Reading the interface of a minibinder against a DUF2237 protein

The target, a DUF2237 domain-containing protein from Pseudomonadota: MCYEKNALNVLETKLQPCSINPLTGFYRDGYCKTFNNDVGQHIICSEMNQAFLDFSKTRGNDLITAVPEYNFRGLTPGDRWCLCADRWIEAFNNNIAPTVVLESTNIKMLEKIDFNTLKKFGIEFQNLN

The starting binder, 63 residues long: DKLEEVYRLVKKKVERYAKRHPEKVERDYGPTGDYHQAKEFMIGYYSKKHNVDADELYEMVMQ

Predicted complex (target, then binder):
């Protein structure tokens, strides 16, 4: 029912698109938005690397294998994707969490991890010099 | 109606996926696992492709 209007990112500004190519987000509009029935909460915009992709596949979250049924080519390093919050947390607990795009990460992610910890993975923090 | 037609299309795609990946259907990693997410991704993809309400399609597919 309710498309998430006026969504904010973890920096408390307007949520920015995560990726148009590959086209991510549950609504296939490039945004890490969620709704009441999105149990996985695809809310954290992450930049893929090979180590994470390999780890995630072994954990039953295979983002590498193409799925023609919904025109998914599989992800490669450098692609950005709206990950399930708990899958990012799983990777974090295993010291293999990917880089995060904070401007494109839904503020709801802060219900799962504190901001000071999350920002250490933020690409924006690394690029502010 | 259009929503019902898209629902039937998605149902067939889910069945095809399940036949191609029986191991992912058998290994239940819960709502963040491969099978559940494949259904979610099909819902998002086909609702956008056919311009039907994604939340209504989700309810029909995931009930």
């Amino acid at each position: 029912m309710c498309y998430e209007k006026n969504a904010l990112n973890v920096l408390e500004t307007k949520l920015q698109p995560c990726s148009i190519n590959p086209l991510t987000g549950f609504y296939r509009d490039g945004y890490c938005k969620t709704f009441n029935n999105d149990v996985g909460q695809h809310i954290i915009c992450s930049e893929m690397n090979q180590a994470f992709l390999d780890f995630s596949k072994t954990r039953g979250n295979d983002l590498i294998t193409a799925v023609p049924e919904y025109n998914f080519r599989g992800l490669t390093p450098g692609d950005r994707w709206c990950l399930c919050a708990d899958r990012w947390i799983e990777a974090f607990n295993n010291n293999i969490a990917p880089t995060v795009v904070l401007e494109s990460t839904n503020i709801k992610m802060l219900e799962k991890i504190d901001f000071n910890t999350l920002k250490k993975f933020g690409i924006e923090f690394q690029n502010l010099n | 109606d259009k929503l019902e037609e898209v629902y039937r299309l998605v149902k067939k795609k889910v069945e095809r996926y399940a036949k191609r990946h029986p191991e992912k259907v058998e290994r239940d990693y819960g709502p963040t696992g491969d099978y559940h997410q494949a259904k979610e991704f099909m819902i998002g993809y086909y609702s956008k492709k056919h311009n039907v309400d994604a939340d209504e399609l989700y309810e029909m597919v995931m009930q």

The site is mostly loops, with the target's aromatic Phe26, Tyr27 and Tyr70, acidic Asp38, Asp62 and Glu69, and basic Arg28 and Arg87. Binder helix 3 lies across it, flanked by helices 1, 2 and 4. All structures and outcomes here are computed, not measured. Substitutions are in the binder, and each variant is compared with the baseline, the best design so far.

Q: What do p.Lys13Ile, p.Arg20Asp and p.Glu40Thr together do to predicted affinity?

A: They lower it. In helix 1, Ile13 still touches target Glu69, but Asp20 replaces a salt bridge to that glutamate with a like charge. Thr40 in helix 3 still meets target Phe26. The charge reversal is the likeliest cause, though it is not isolated. The starting design remains the baseline.

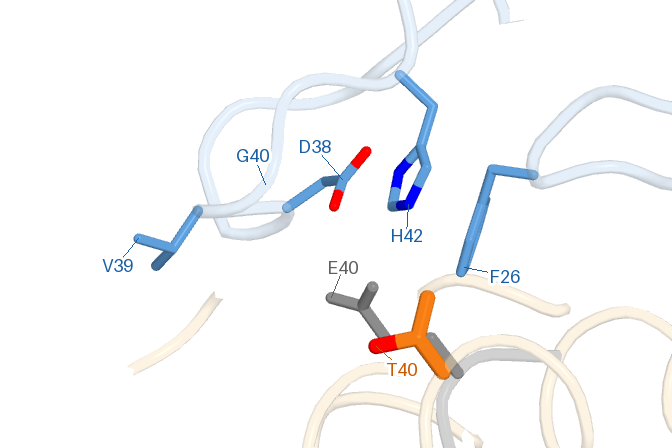
Binder p.Glu40Thr near target Phe26 and Asp38, with the old side chain gray, the new one orange and target residues blue. The close-ups each come from a single predicted structure, whose polar contacts are dashed; the text follows the consensus of the predictions, so the two can differ.

Q: Does p.Arg16Asn weaken predicted binding?

A: No, binding looks unaffected. Both side chains only graze target Glu69 from helix 1, so there is probably little to lose. Arg16 stays.

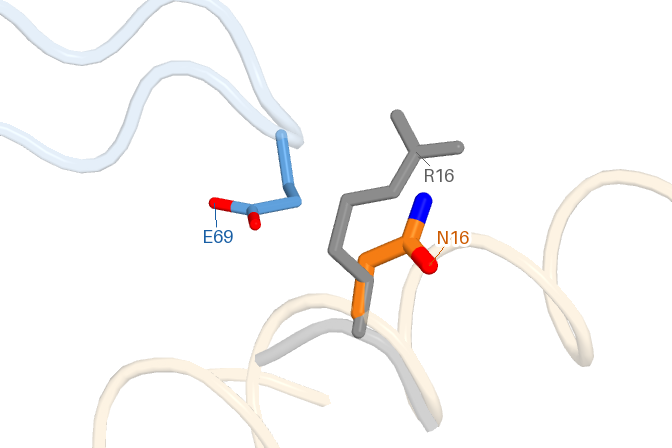
Binder p.Arg16Asn beside target Glu69.

Q: Which way does predicted affinity move with p.Glu40Met?

A: It stays put. Methionine removes a negative charge near target Asp38 and reaches target Phe35 as well as Phe26, while binder Gln37 loses its hydrogen bond to target Asn61. These changes may cancel, or each may matter little. Glu40 stays.

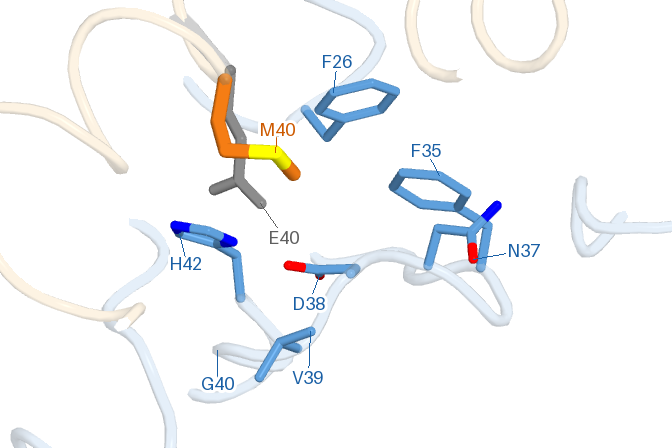
Binder p.Glu40Met among target Phe26, Phe35 and Asp38.

Q: Any predicted binding penalty from p.Glu59Asp?

A: None, and no bonus either. This helix 4 position hardly reaches target Asn37 with either acid, which fits its indifference to shortening. The baseline is unchanged.

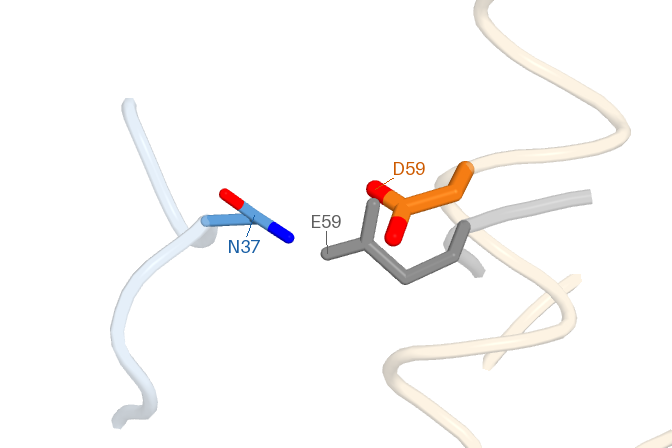
Binder p.Glu59Asp near target Asn37.

Q: What do p.Lys24Tyr and p.Phe41Gln do to predicted affinity?

A: They raise it. In helix 2, Tyr24 exchanges a salt bridge with target Asp62 for a hydrogen bond. In helix 3, Phe41 lay against target Arg28, His42, Tyr70 and Trp81; Gln41 keeps the Tyr70 contact and hydrogen-bonds to Arg28. A polar group may suit this partly charged patch, but neither substitution can take sole credit. Both enter the baseline.

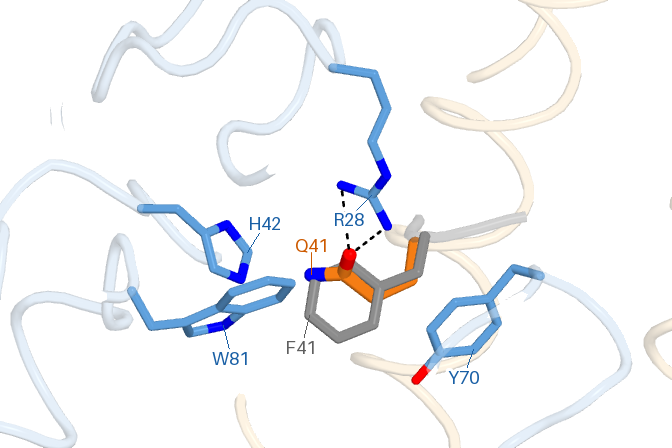
Binder p.Phe41Gln among target Arg28, His42, Tyr70 and Trp81.

Q: Do p.Tyr17Gln, p.Gly33Arg and p.Asp55Glu weaken predicted binding?

A: Yes, severely, and the complex can no longer be modelled with confidence. In the baseline, Tyr17 in helix 1 rests on target Val67 and Glu69, loop residue Gly33 sits near target Gly60 and Arg87, and Asp55 in helix 4 hydrogen-bonds to target Tyr27. Losing a ring or crowding the loop with a positive charge could be responsible, but the cause is unresolved. All three are dropped.

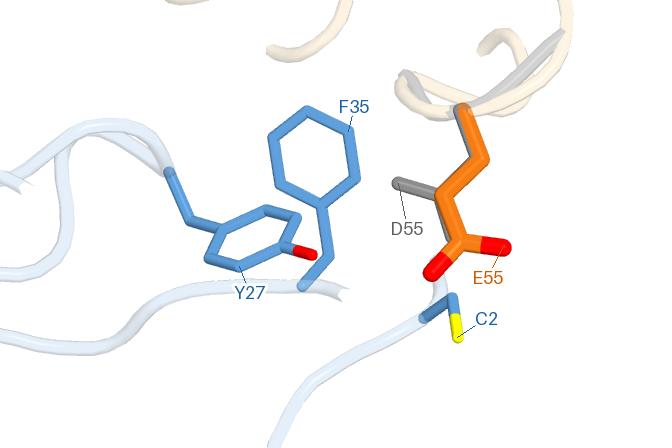
Binder p.Asp55Glu, overlaid on the baseline pose, near target Cys2, Tyr27 and Phe35.

Q: In which direction does p.Asp34Glu move predicted affinity?

A: Downward. Asp34, at the start of helix 3, nestles against target Gly60, Asn61 and Asp62 and hydrogen-bonds to their loop's backbone. Glu34 keeps these contacts and adds a bond to the Asn61 backbone, while binder Asp55 leaves target Phe35. The contacts do not readily explain the loss; perhaps the longer side chain fits with more strain. Asp34 stays.

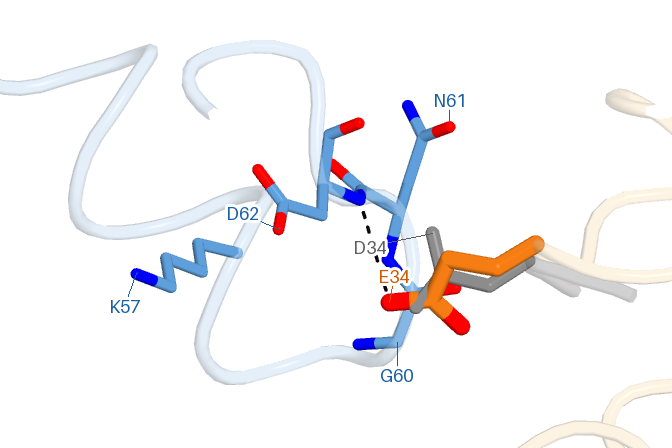
Binder p.Asp34Glu against target Gly60, Asn61 and Asp62.

Q: Is there a predicted penalty from p.Asp34His, p.Gln41Leu and p.Met42Ile?

A: Yes, a large one. His34 still bonds to the target loop's backbone, and Ile42 in helix 3 still meets target Glu69 and Tyr70. Leu41 touches target Tyr70 but cannot hydrogen-bond to Arg28. That lost bond and extra bulk at binder position 34 are both plausible contributors. None is kept.

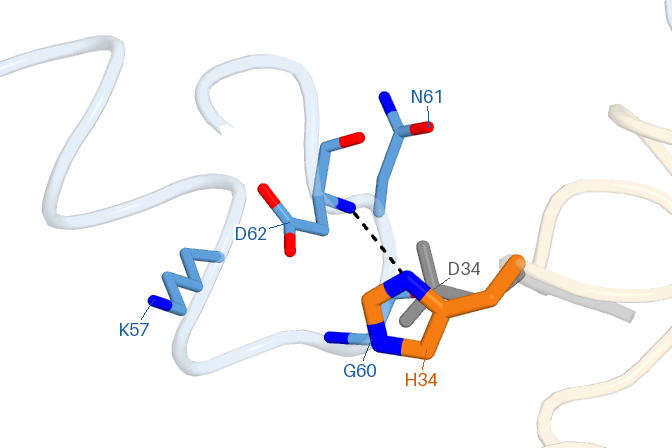
Binder p.Asp34His against target Gly60, Asn61 and Asp62.

Q: What do p.Gly33Ala and p.Gln41Phe do to predicted affinity?

A: They lower it sharply. Phe41 regains its original contacts and gives up the hydrogen bond to target Arg28. Ala33 makes little contact itself, yet nearby binder Tyr29 comes away from target Arg59 and Gly60. Glycine allows backbone angles that alanine disfavors, so the binder loop may be distorted, although the reversion at 41 could share the blame. The baseline stands.

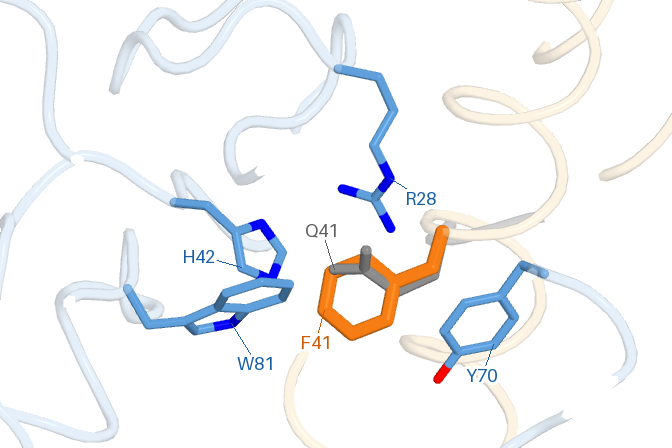
Binder p.Gln41Phe among target Arg28, His42, Tyr70 and Trp81.

Q: Does p.Lys13Arg weaken binding in the prediction?

A: No, it looks much the same. Arginine keeps the charge and, like lysine, leans on target Glu69 without forming a salt bridge. Binder Tyr17 loses its contact with that glutamate at no evident cost. Lys13 stays.

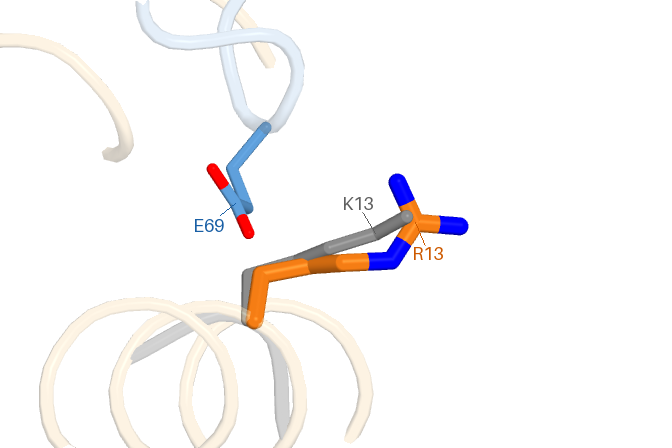
Binder p.Lys13Arg beside target Glu69.

Q: Where does predicted affinity go with p.Arg20Pro, p.Glu40Arg and p.Ile43Asp?

A: Steeply downward, leaving no reliable model of the complex. Proline cannot replace Arg20's salt bridge to target Glu69 and tends to break helices. Asp43 puts a charge where helix 3 had a hydrophobic contact with target Phe26. Either could outweigh any attraction between Arg40 and target Asp38. All are discarded.

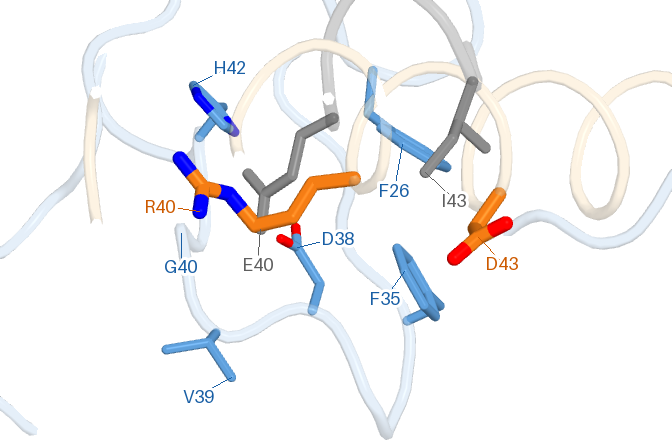
Binder p.Glu40Arg and p.Ile43Asp, overlaid on the baseline pose, near target Phe26, Phe35 and Asp38.

Q: Any predicted penalty from p.Lys13Gln and p.Gln41Glu?

A: None, but no gain. Gln13 still touches target Glu69. Glu41 turns the hydrogen bond with target Arg28 into a salt bridge and stays against Tyr70. Barring offsetting effects, either an amide or an acid seems able to partner that arginine. The baseline is unchanged.

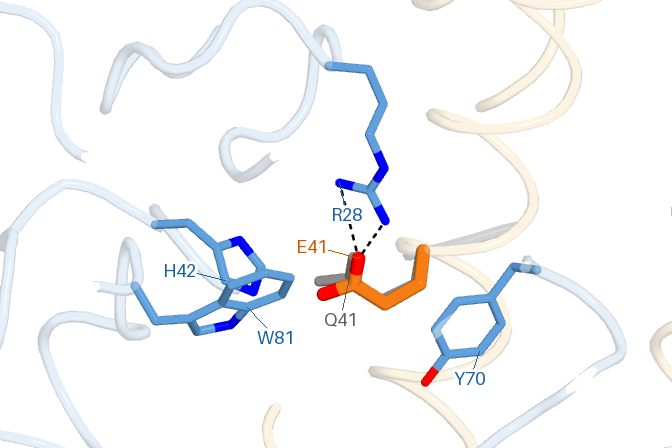
Binder p.Gln41Glu among target Arg28, His42, Tyr70 and Trp81.

Q: What does p.Ala54Phe do to predicted affinity?

A: It raises it. From helix 4, Ala54 already touches target Phe26 and Tyr27, and a phenyl ring probably buries more of their aromatic surface. Other contacts shift: binder Gln41 reaches target Trp81 and binder Glu40 meets Phe26, while binder Ile43 leaves Phe26 and binder Asp55 loses target Tyr27 and Phe35. Phe54 joins the baseline.

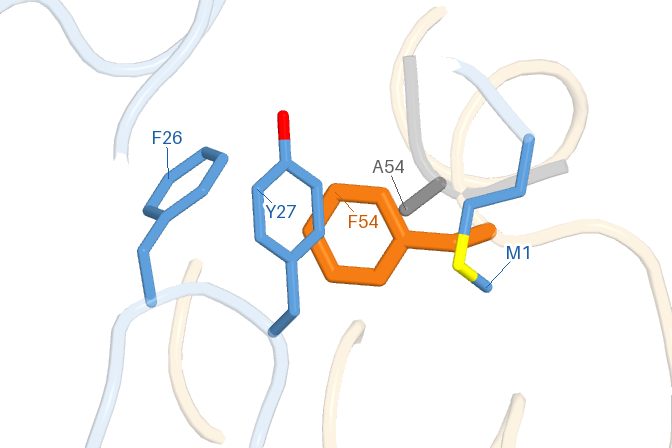
Binder p.Ala54Phe beside target Met1, Phe26 and Tyr27.

Q: Do p.Arg20Lys, p.Glu40Asp and p.Phe54Asp weaken predicted binding?

A: Yes, greatly. Lys20 preserves the salt bridge to target Glu69, but Asp40 scarcely reaches target Phe26, and Asp54 abandons Phe26 and Tyr27 for Phe35. Binder Tyr58 also loses Phe26. Uncovering this aromatic patch is the likely problem, though no single substitution is isolated. The baseline holds.

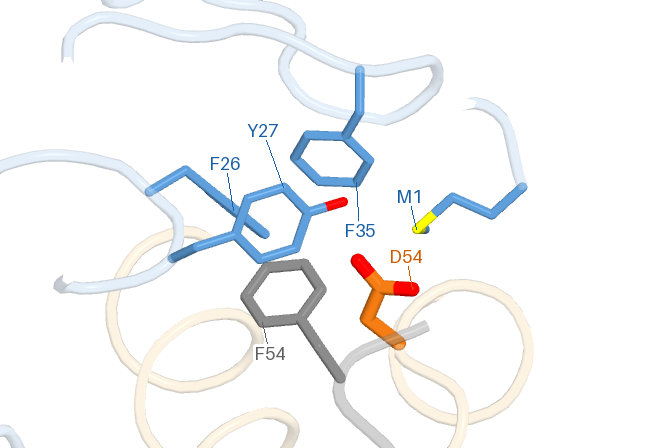
Binder p.Phe54Asp near target Phe26, Tyr27 and Phe35.

Q: Which way does p.Tyr45Phe shift predicted affinity?

A: Neither way. Both rings lie against target Tyr70 and Asn71 from helix 3, so the hydroxyl appears dispensable. Binder Gln37 again loses its bond to target Asn61 without apparent harm. Tyr45 stays.

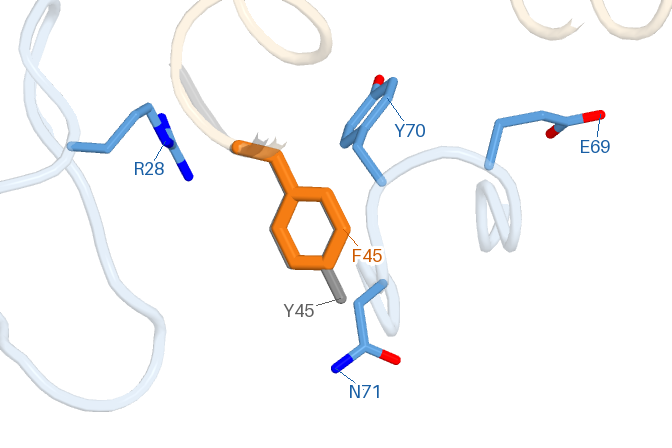
Binder p.Tyr45Phe against target Tyr70 and Asn71.

Q: Does p.Gln37Ser carry a predicted binding penalty?

A: It does. Gln37 reaches from helix 3 to hydrogen-bond with target His42 and Asn61, and the shorter serine makes neither bond. Since other variants lose the Asn61 bond harmlessly, His42 is probably the more important partner. Gln37 stays.

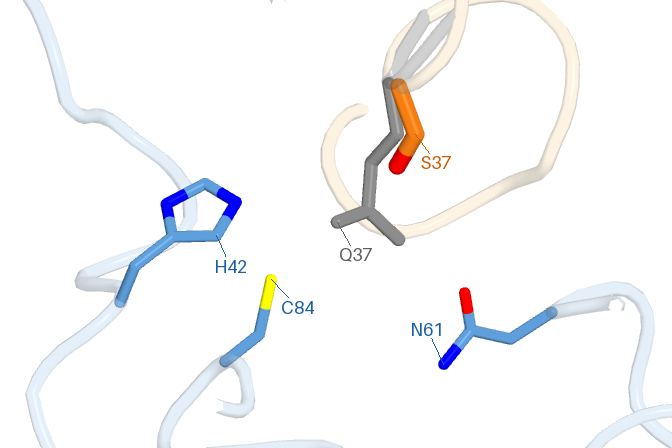
Binder p.Gln37Ser near target His42, Asn61 and Cys84.

Q: What do p.Lys13Ala, p.Glu26Lys and p.Tyr58Phe do to predicted affinity?

A: They raise it. Ala13 still touches target Glu69, and binder position 26 in helix 2 has no lasting target contact before or after. In helix 4, Phe58 stays against target Phe26 and Asn37 but loses the hydrogen bond to the Asn37 backbone. Binder Tyr46 also lets go of target Glu69. The contacts do not explain the gain, and credit cannot be divided. All three are kept.

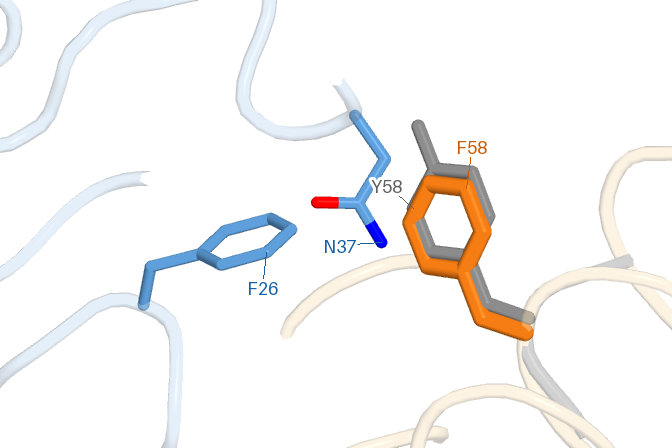
Binder p.Tyr58Phe beside target Phe26 and Asn37.

This last variant is the best overall, with a confidently modelled interface and predicted binding far better than at the start. It carries p.Lys13Ala, p.Lys24Tyr, p.Glu26Lys, p.Phe41Gln, p.Ala54Phe and p.Tyr58Phe.

Its sequence: DKLEEVYRLVKKAVERYAKRHPEYVKRDYGPTGDYHQAKEQMIGYYSKKHNVDFDELFEMVMQ

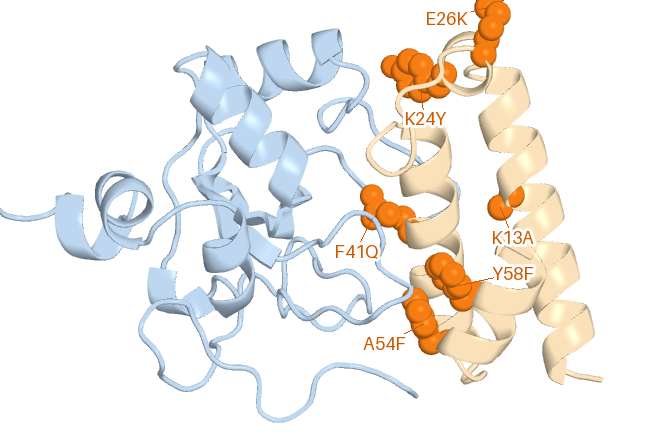
The final complex, with the target pale blue, the binder pale orange and side chains that differ from the start as orange spheres.

The predictions favor a binder that covers the target's aromatic patch and hydrogen-bonds to its polar groups. The clearest evidence, from single substitutions, supports phenylalanine at binder position 54 against target Phe26 and Tyr27, glutamine at 37 reaching target His42, and a short aspartate at 34 against the target's Gly60 to Asp62 loop. A ring at binder position 45 meets target Tyr70, with or without a hydroxyl.

Combined substitutions suggest, less firmly, a positive residue at binder position 20 for target Glu69, tyrosine at 24 for target Asp62, glutamine or glutamate at 41 for target Arg28, phenylalanine at 58, and glycine at 33. Binder Thr32 bonds to target Arg87 but is untested, while binder positions 13, 16 and 59 appear tolerant. The predictions argue against enlarging binder residue 34 or shortening 37 and, more tentatively, against an acid or proline at 20, any side chain at 33, hydrophobic residues at 41, and aspartate at 43 or 54.